# A nanobody against an antitoxin domain, mutation by mutation

We start with a 121-residue nanobody lying against a largely helical surface of its target, an antitoxin Xre/MbcA/ParS-like toxin-binding domain-containing protein from Gammaproteobacteria.

Starting nanobody: EVQLVESGGGVVQPGGSLRLSCAASGFTLSGYALYWYRQAAGIERELIASIANRGSAIYVDSVKGRFTISRDNSENTMYLQMNSLRAEDTGLYYCAAIPPWAIFRGGNFYWGQGTLVTVSS

Target: MRRGIVRRVADLALQIEPDRQRVLQWIVYTRLPVRGGKTTFELACNGQGERVLMLLHGLLAQPGQRPAQLPAMP

A model of the two together, with the target as the first chain:
């Protein structure tokens, strides 16, 4: 059972997207422009889950702040 | 009409420096997550640096301490300062942008066309 990296990704994603169901679906199904269009699950299996954390880092506020300041959707 | 345009690539000797720029048009970078990717010959495009809207940054280990990503929202531009360049840094460098709300909702990344960096003697 691989608990560490996928849980860390989910915890970080929930700071950006509060809808748990959307985060879980994103982790399982969404292909990411990280390496070859892989999902979070596939990246974790390949030992590349840290790349997902890096992608999500760009979406967060500065360290130590709540990530609630998102741009208005047009 | 939405565009990202990279510039600043060129030929440089090992140990040299380059500063890449990524200018946005058709939208404002404020509020977007911004990224630099690079693609060496025969390798898939890889994420090397990310910067949040509020300016905190993270890097892959191979560039940490040598590269600095930054953003200037008033100039609608992101930068990558590359120092202590090595032959293995040779490749096409791409900038990318996405608003945070879009990544979990099927939104697409905006991509530039790439700027070539060649590190050779």
């Amino acid at each position: 059972m691989r608990r560490g990296i996928v849980r860390r990704v989910a915890d970080l994603a929930l700071q950006i997207e509060p809808d748990r169901q959307r985060v879980l679906q994103w982790i399982v199904y969404t292909r990411l422009p990280v390496r070859g269009g892989k999902t979070t699950f596939e990246l974790a299996c390949n030992g590349q889950g840290e790349r997902v954390l890096m992608l999500l880092h760009g979406l967060l506020a500065q360290p130590g702040q709540r990530p609630a300041q998102l741009p208005a959707m047009p | 009409e939405v565009q990202l345009v990279e510039s600043g690539g060129g030929v440089v000797q090992p140990g040299g420096s380059l500063r890449l720029s990524c200018a946005a048009s058709g939208f404002t970078l404020s509020g977007y997550a911004l990224y630099w990717y690079r693609q060496a010959a025969g390798i898939e495009r890889e994420l090397i640096a990310s910067i949040a809207n509020r300016g905190s940054a993270i890097y892959v280990d191979s560039v940490k301490g040598r590269f600095t990503i930054s953003r200037d929202n008033s100039e609608n531009t992101m930068y990558l300062q590359m120092n202590s360049l090595r032959a293995e840094d040779t490749g096409l460098y791409y900038c990318a942008a996405i608003p945070p709300w879009a990544i979990f909702r099927g939104g697409n990344f905006y991509w530039g066309q790439g700027t070539l960096v060649t590190v050779s003697s």

All structures and binding effects here are computed, so experiments might tell another story. Numbering runs sequentially along each chain, not by an antibody scheme.

The nanobody's first two binding loops, CDR1 and CDR2, cover the target helix around Met54 to Leu59. The third, CDR3, reaches toward target Trp26, while framework aromatics rest against target Pro33.

## Round 1: F104R

In the F104R variant, the predicted interaction is greatly weakened. Phe104 in CDR3 nestles among target Ala13, Ile16, Glu17, Arg22, Trp26 and Leu56; with arginine, no reliable binding arrangement emerges. This partly greasy pocket probably suits a ring better than a positive charge. We keep the starting design.

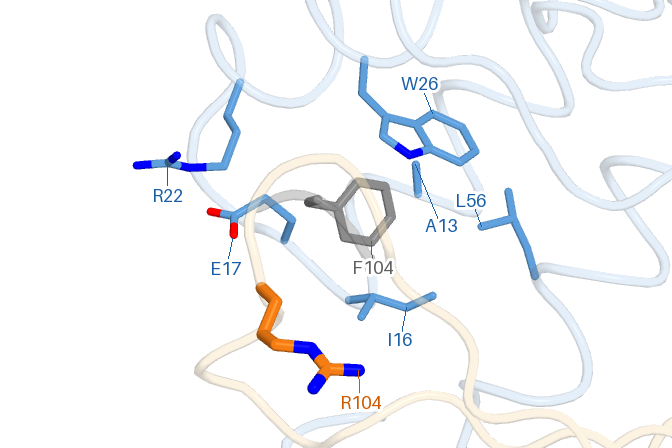
F104R laid onto the earlier pose, with the old side chain gray, the new one orange and target residues, including Ile16, Arg22 and Trp26, blue. Dashes in these pictures mark polar contacts in a single prediction; the text counts only contacts that most of the models share.

## Round 2: W101R

We alter the binder by W101R, and its modelled grip stays about the same. This CDR3 position trades contact with target Pro71, Met73 and Pro74 for contact with target Ile16 and a salt bridge to Glu17. Binder Ile103 also leaves target Leu59. Gains and losses may cancel, and tryptophan stays.

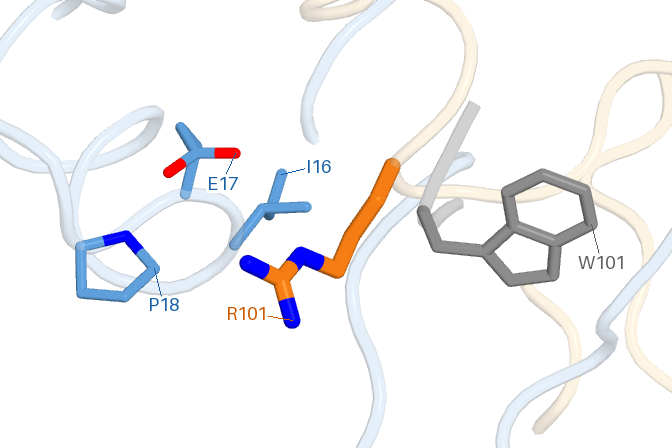
W101R near target Ile16, Glu17 and Pro18, with the old binder laid onto the new pose.

## Round 3: A33G

As for A33G, predicted binding improves. Ala33 in CDR1 presses against target Gly58 and Leu59, whereas glycine only grazes them, and binder Trp101 picks up target Leu70. Removing the methyl group may let the loops settle more comfortably. This becomes the running best.

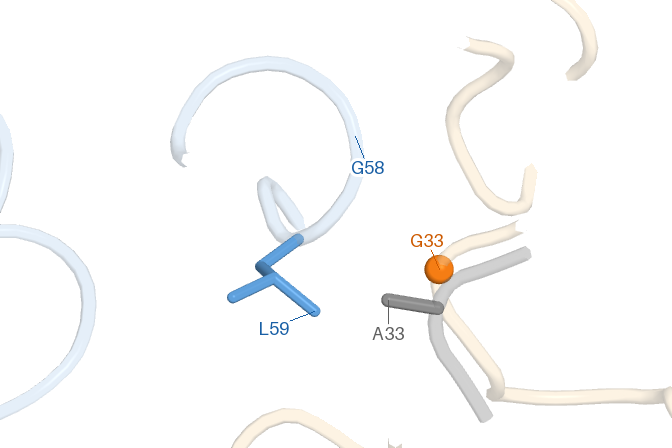
A33G beside target Gly58 and Leu59.

## Round 4: F104A

Set against the running best, F104A is predicted to bind far worse. Alanine removes the ring that lay between target Ile16, Trp26 and their neighbors, and the binder can no longer be placed with confidence. An emptied pocket is the likely cause, and Phe104 stays.

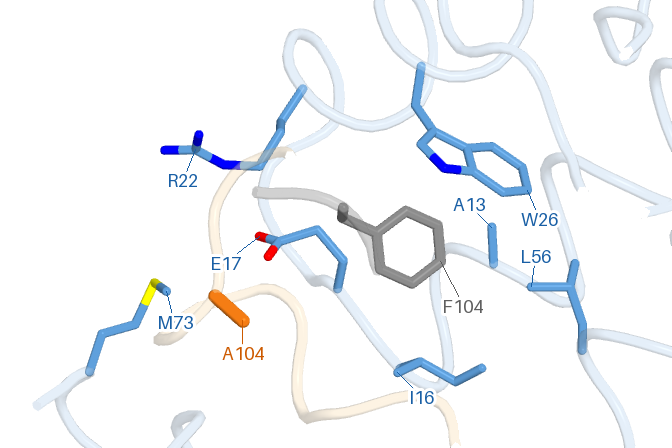
F104A laid onto the earlier pose, among target residues including Ile16, Trp26 and Leu56.

## Round 5: R105S

Next is R105S, whose computed effect is unfavorable. Arg105 in CDR3 forms a salt bridge with target Glu17 and lies against target Arg22 despite their like charges. Serine loses the bridge and hardly reaches Arg22, while binder Glu44 loses packing with target Gly36. Both reach and charge may matter, and we retain arginine.

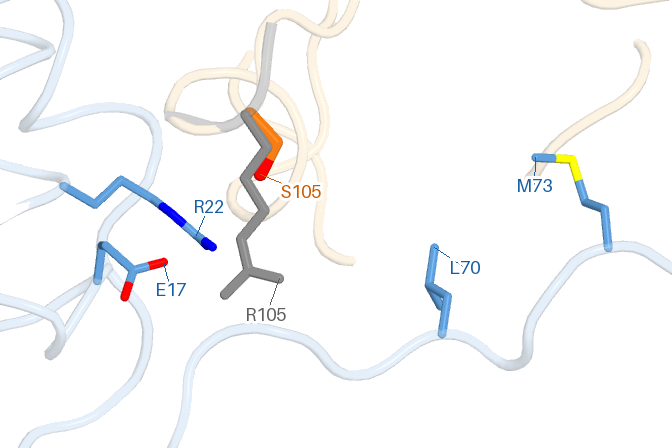
R105S with target Glu17, Arg22, Leu70 and Met73.

## Round 6: Y35L

In the Y35L variant, the modelled interaction weakens. Tyr35 in CDR1 touches target Leu55 and Gly58 and hydrogen-bonds to the Leu55 backbone. Leucine keeps only the packing against Leu55, and binder Ala52 also loses target Gly58. The missing hydroxyl probably contributes, and tyrosine remains.

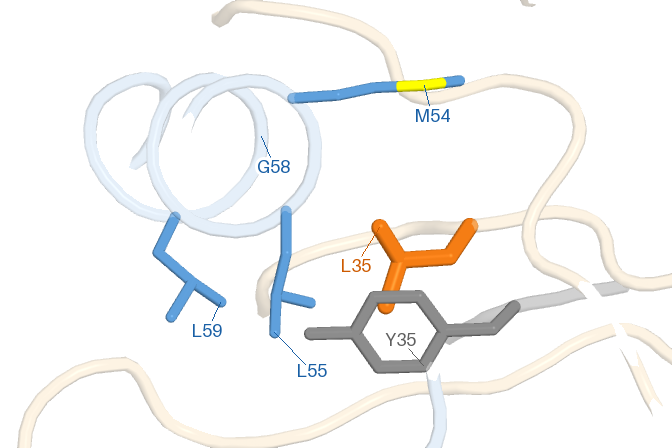
Y35L against target Met54, Leu55, Gly58 and Leu59.

## Round 7: S50F

Changing the binder by S50F loosens its predicted grip severely. Ser50 in CDR2 hydrogen-bonds to the backbone of target Met54; with phenylalanine, no dependable pose is found. The ring cannot make that bond and probably lacks room so near the helix. Serine stays.

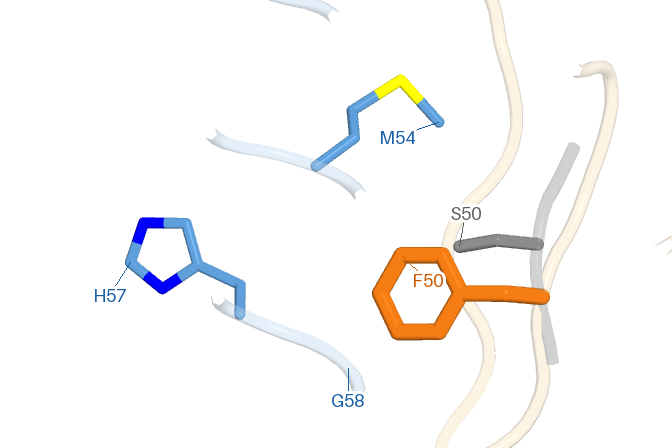
S50F beside target Met54, His57 and Gly58.

## Round 8: F104W

With F104W, predicted binding suffers. Tryptophan still meets target Ala13, Ile16, Glu17 and Trp26, but gives up Arg22 and Leu56. Binder Arg105 loses its hold on target Glu17 and Arg22, although binder Glu46 gains a salt bridge to target Arg51. The larger ring seems a poorer fit, and we keep phenylalanine.

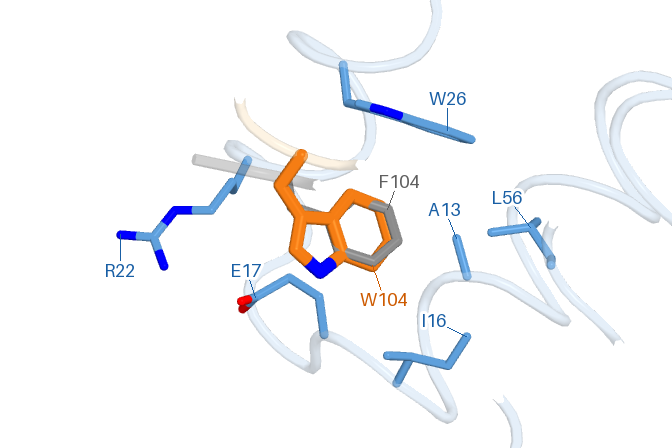
F104W among target Ala13, Ile16, Glu17, Arg22, Trp26 and Leu56.

## Round 9: A52Q

Compared with the running best, A52Q is about equal in predicted binding. Ala52 in CDR2 touches target Gly58; glutamine also lies against target His57 and hydrogen-bonds to its backbone. The cost of ordering a flexible polar side chain may offset that gain. We leave this mutation behind.

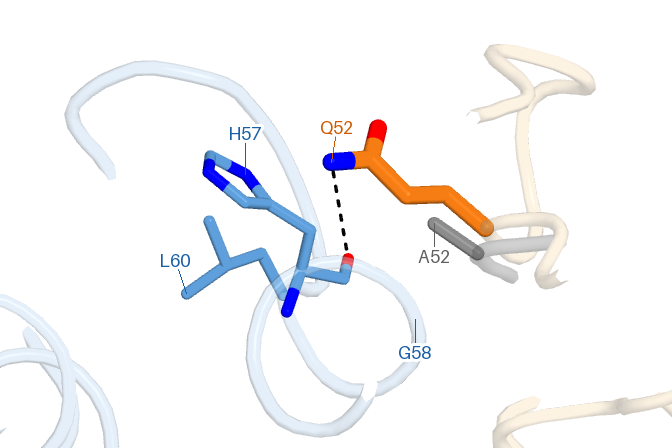
A52Q near target His57, Gly58 and Leu60.

## Round 10: Y59F

For Y59F, the computed effect is roughly neutral. Either ring at this CDR2 position merely brushes target Met54, suggesting that the hydroxyl does little for the interface. Binder Val60 gains target Arg51, while binder Tyr35 loses target Gly58. The running best is unchanged.

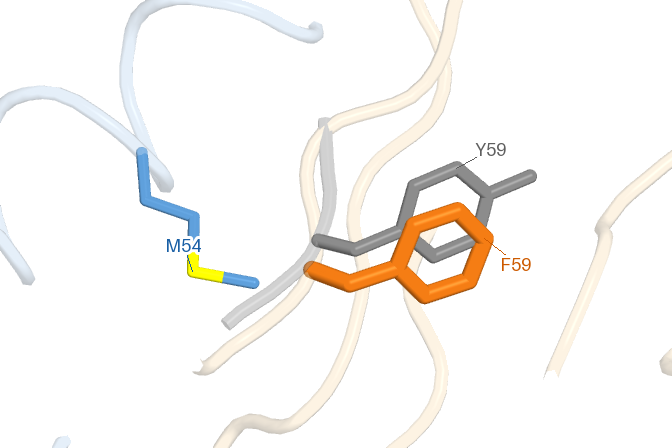
Y59F near target Met54.

## Round 11: I103F

In the I103F variant, the predicted interaction strengthens. Ile103 in CDR3 contacts target Trp26, Leu55 and Leu59, and its backbone hydrogen-bonds to Trp26. Phenylalanine keeps all this and adds target Leu32 and Leu56. Filling this hydrophobic patch apparently outweighs packing lost by binder Glu44, Ala52 and Trp101. We carry I103F forward with A33G.

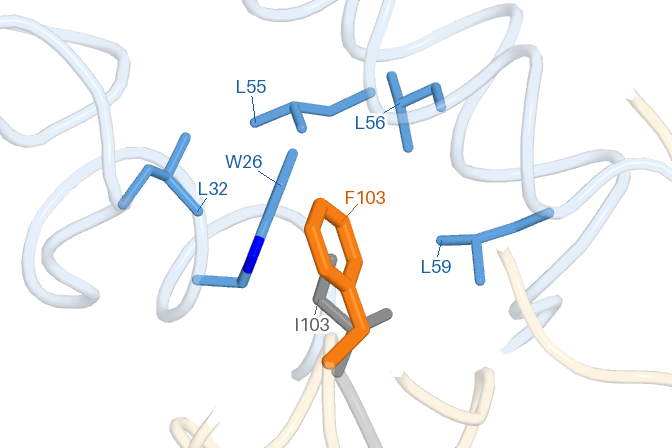
I103F among target Trp26, Leu32, Leu55, Leu56 and Leu59.

## Round 12: F103L

We alter the binder by F103L, and its modelled grip loosens. Leucine keeps the backbone hydrogen bond but loses target Leu32, Leu55 and Leu56. Some contacts shift elsewhere, but the pattern suggests that this patch rewards the ring's size and shape beyond simple greasiness. Phe103 stays.

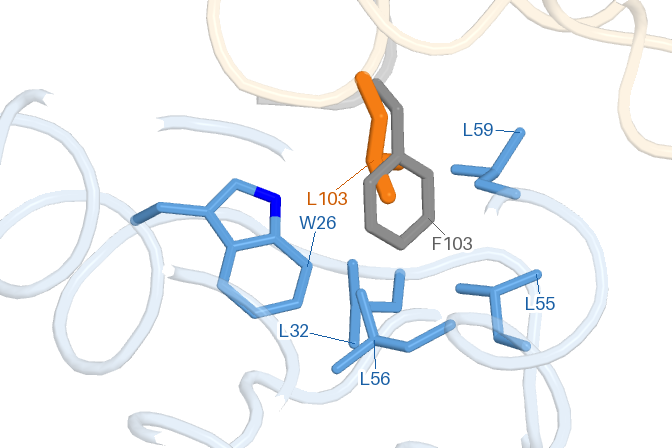
F103L with target Trp26, Leu32, Leu55, Leu56 and Leu59.

## Round 13: A52D

Turning to A52D, predicted binding improves. In the running best, binder Ala52 now touches target His57 and Leu60, and aspartate adds Gly58. The backbone of binder Gly31 gains a hydrogen bond to target Gln62, which binder Pro100 now also meets. Losses include binder Glu44's salt bridge to target Arg35.

Aspartate forms no salt bridge itself, so the benefit may come from a short polar group helping the loops resettle in a way the longer glutamine does not. A52D joins the running best.

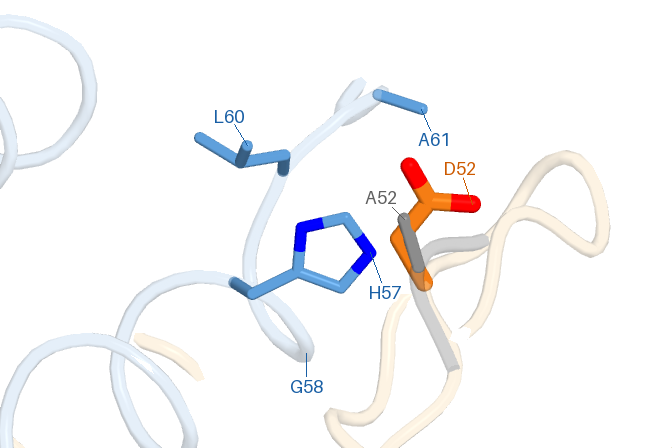
A52D beside target His57, Gly58, Leu60 and Ala61.

## Round 14: P99N

Against the running best, P99N is predicted to be inferior. Pro99 in CDR3 scarcely meets target Leu59, and asparagine only skims target Pro67 to Gln69. Yet binder Phe103 loses its hydrogen bond to target Trp26 and its contact with target Leu55 and Leu56. Proline's rigidity probably shapes the loop, and we retain it.

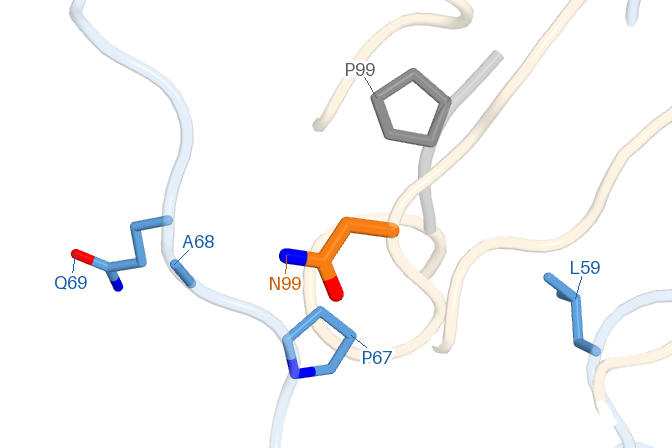
P99N with target Leu59, Pro67, Ala68 and Gln69.

## Round 15: F109H

Next comes F109H, with an unfavorable computed effect. Phe109 in CDR3 spans target Pro33 and Leu55, while histidine holds only Pro33. Binder Gly31 and Glu44 also lose hydrogen bonds to the target. A smaller, more polar ring seems ill suited to this nonpolar surface, and phenylalanine remains.

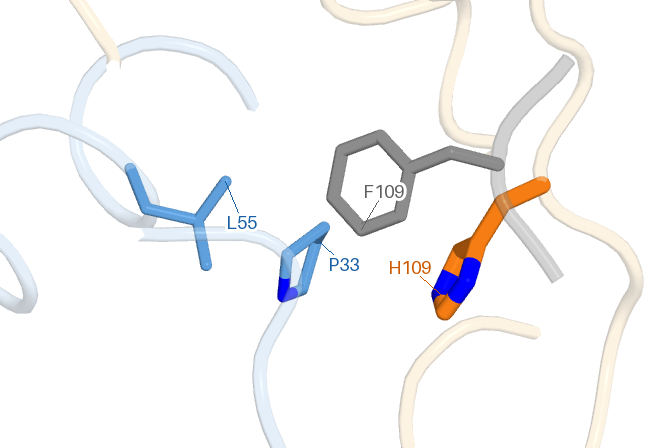
F109H beside target Pro33 and Leu55.

## Round 16: N53F

In the N53F variant, the predicted interaction is much weaker. Asn53 in CDR2 makes a backbone-to-backbone hydrogen bond with target Leu60 and also bonds to the backbone of target Ala61. Phenylalanine rests on target Leu60, Ala61 and Gln62 without those bonds, and binder Gly31 loses its bond too. Packing appears a poor substitute, and asparagine stays.

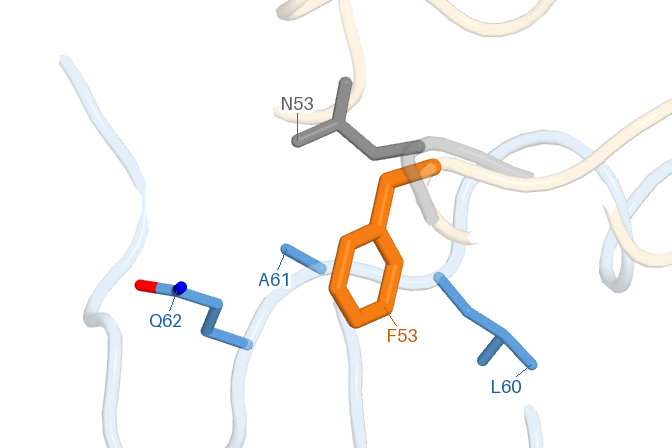
N53F against target Leu60, Ala61 and Gln62.

## Round 17: S50L

Changing the binder by S50L sharply loosens its expected grip. Leucine touches target Met54 but forfeits serine's hydrogen bond, while binder Gly31, Asp52 and Arg54 lose contacts along target Leu60 to Gln62. Gains elsewhere do not compensate. As with phenylalanine, nonpolar bulk probably disturbs a close polar fit, and we keep serine.

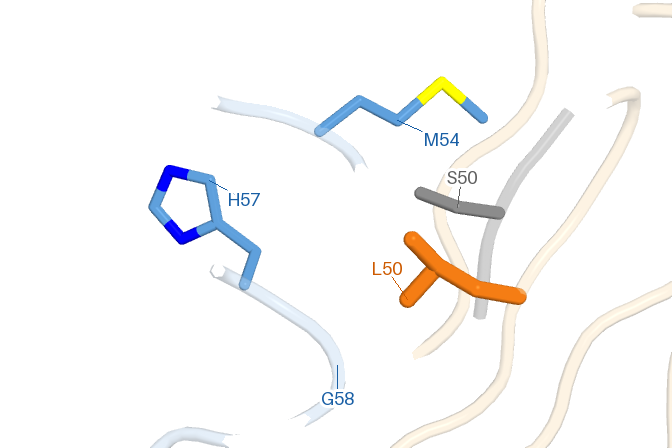
S50L beside target Met54, His57 and Gly58.

## The design with A33G, A52D and I103F

The overall best carries these three mutations. Its interface is modelled with confidence, and it is predicted to bind far better than the start.

Final nanobody: EVQLVESGGGVVQPGGSLRLSCAASGFTLSGYGLYWYRQAAGIERELIASIDNRGSAIYVDSVKGRFTISRDNSENTMYLQMNSLRAEDTGLYYCAAIPPWAFFRGGNFYWGQGTLVTVSS

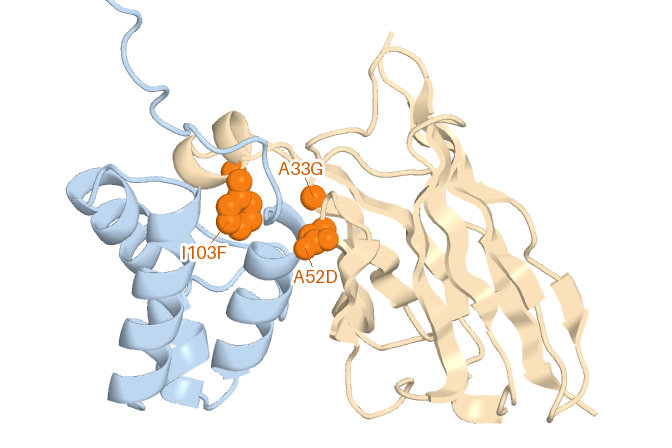
The final complex, with the target pale blue, the binder pale orange and the changes A33G, A52D and I103F as orange spheres.

So what does this target want? The predictions favor phenylalanine at binder positions 103 and 104, around target Trp26, and at 109, across target Pro33 and Leu55. They also favor hydrogen bonds to the target's backbone from binder Tyr35, Ser50 and Asn53. In supporting roles on the binder, they prefer tiny Gly33, short polar Asp52, rigid Pro99 and long Arg105, although that arginine's salt bridge is absent from the final model. Binder positions 59 and 101 tolerate the changes tried.

Above all, the predictions argue against bulky hydrophobic side chains at binder positions 50 and 53, and against exchanging the ring at 104 for something small or charged.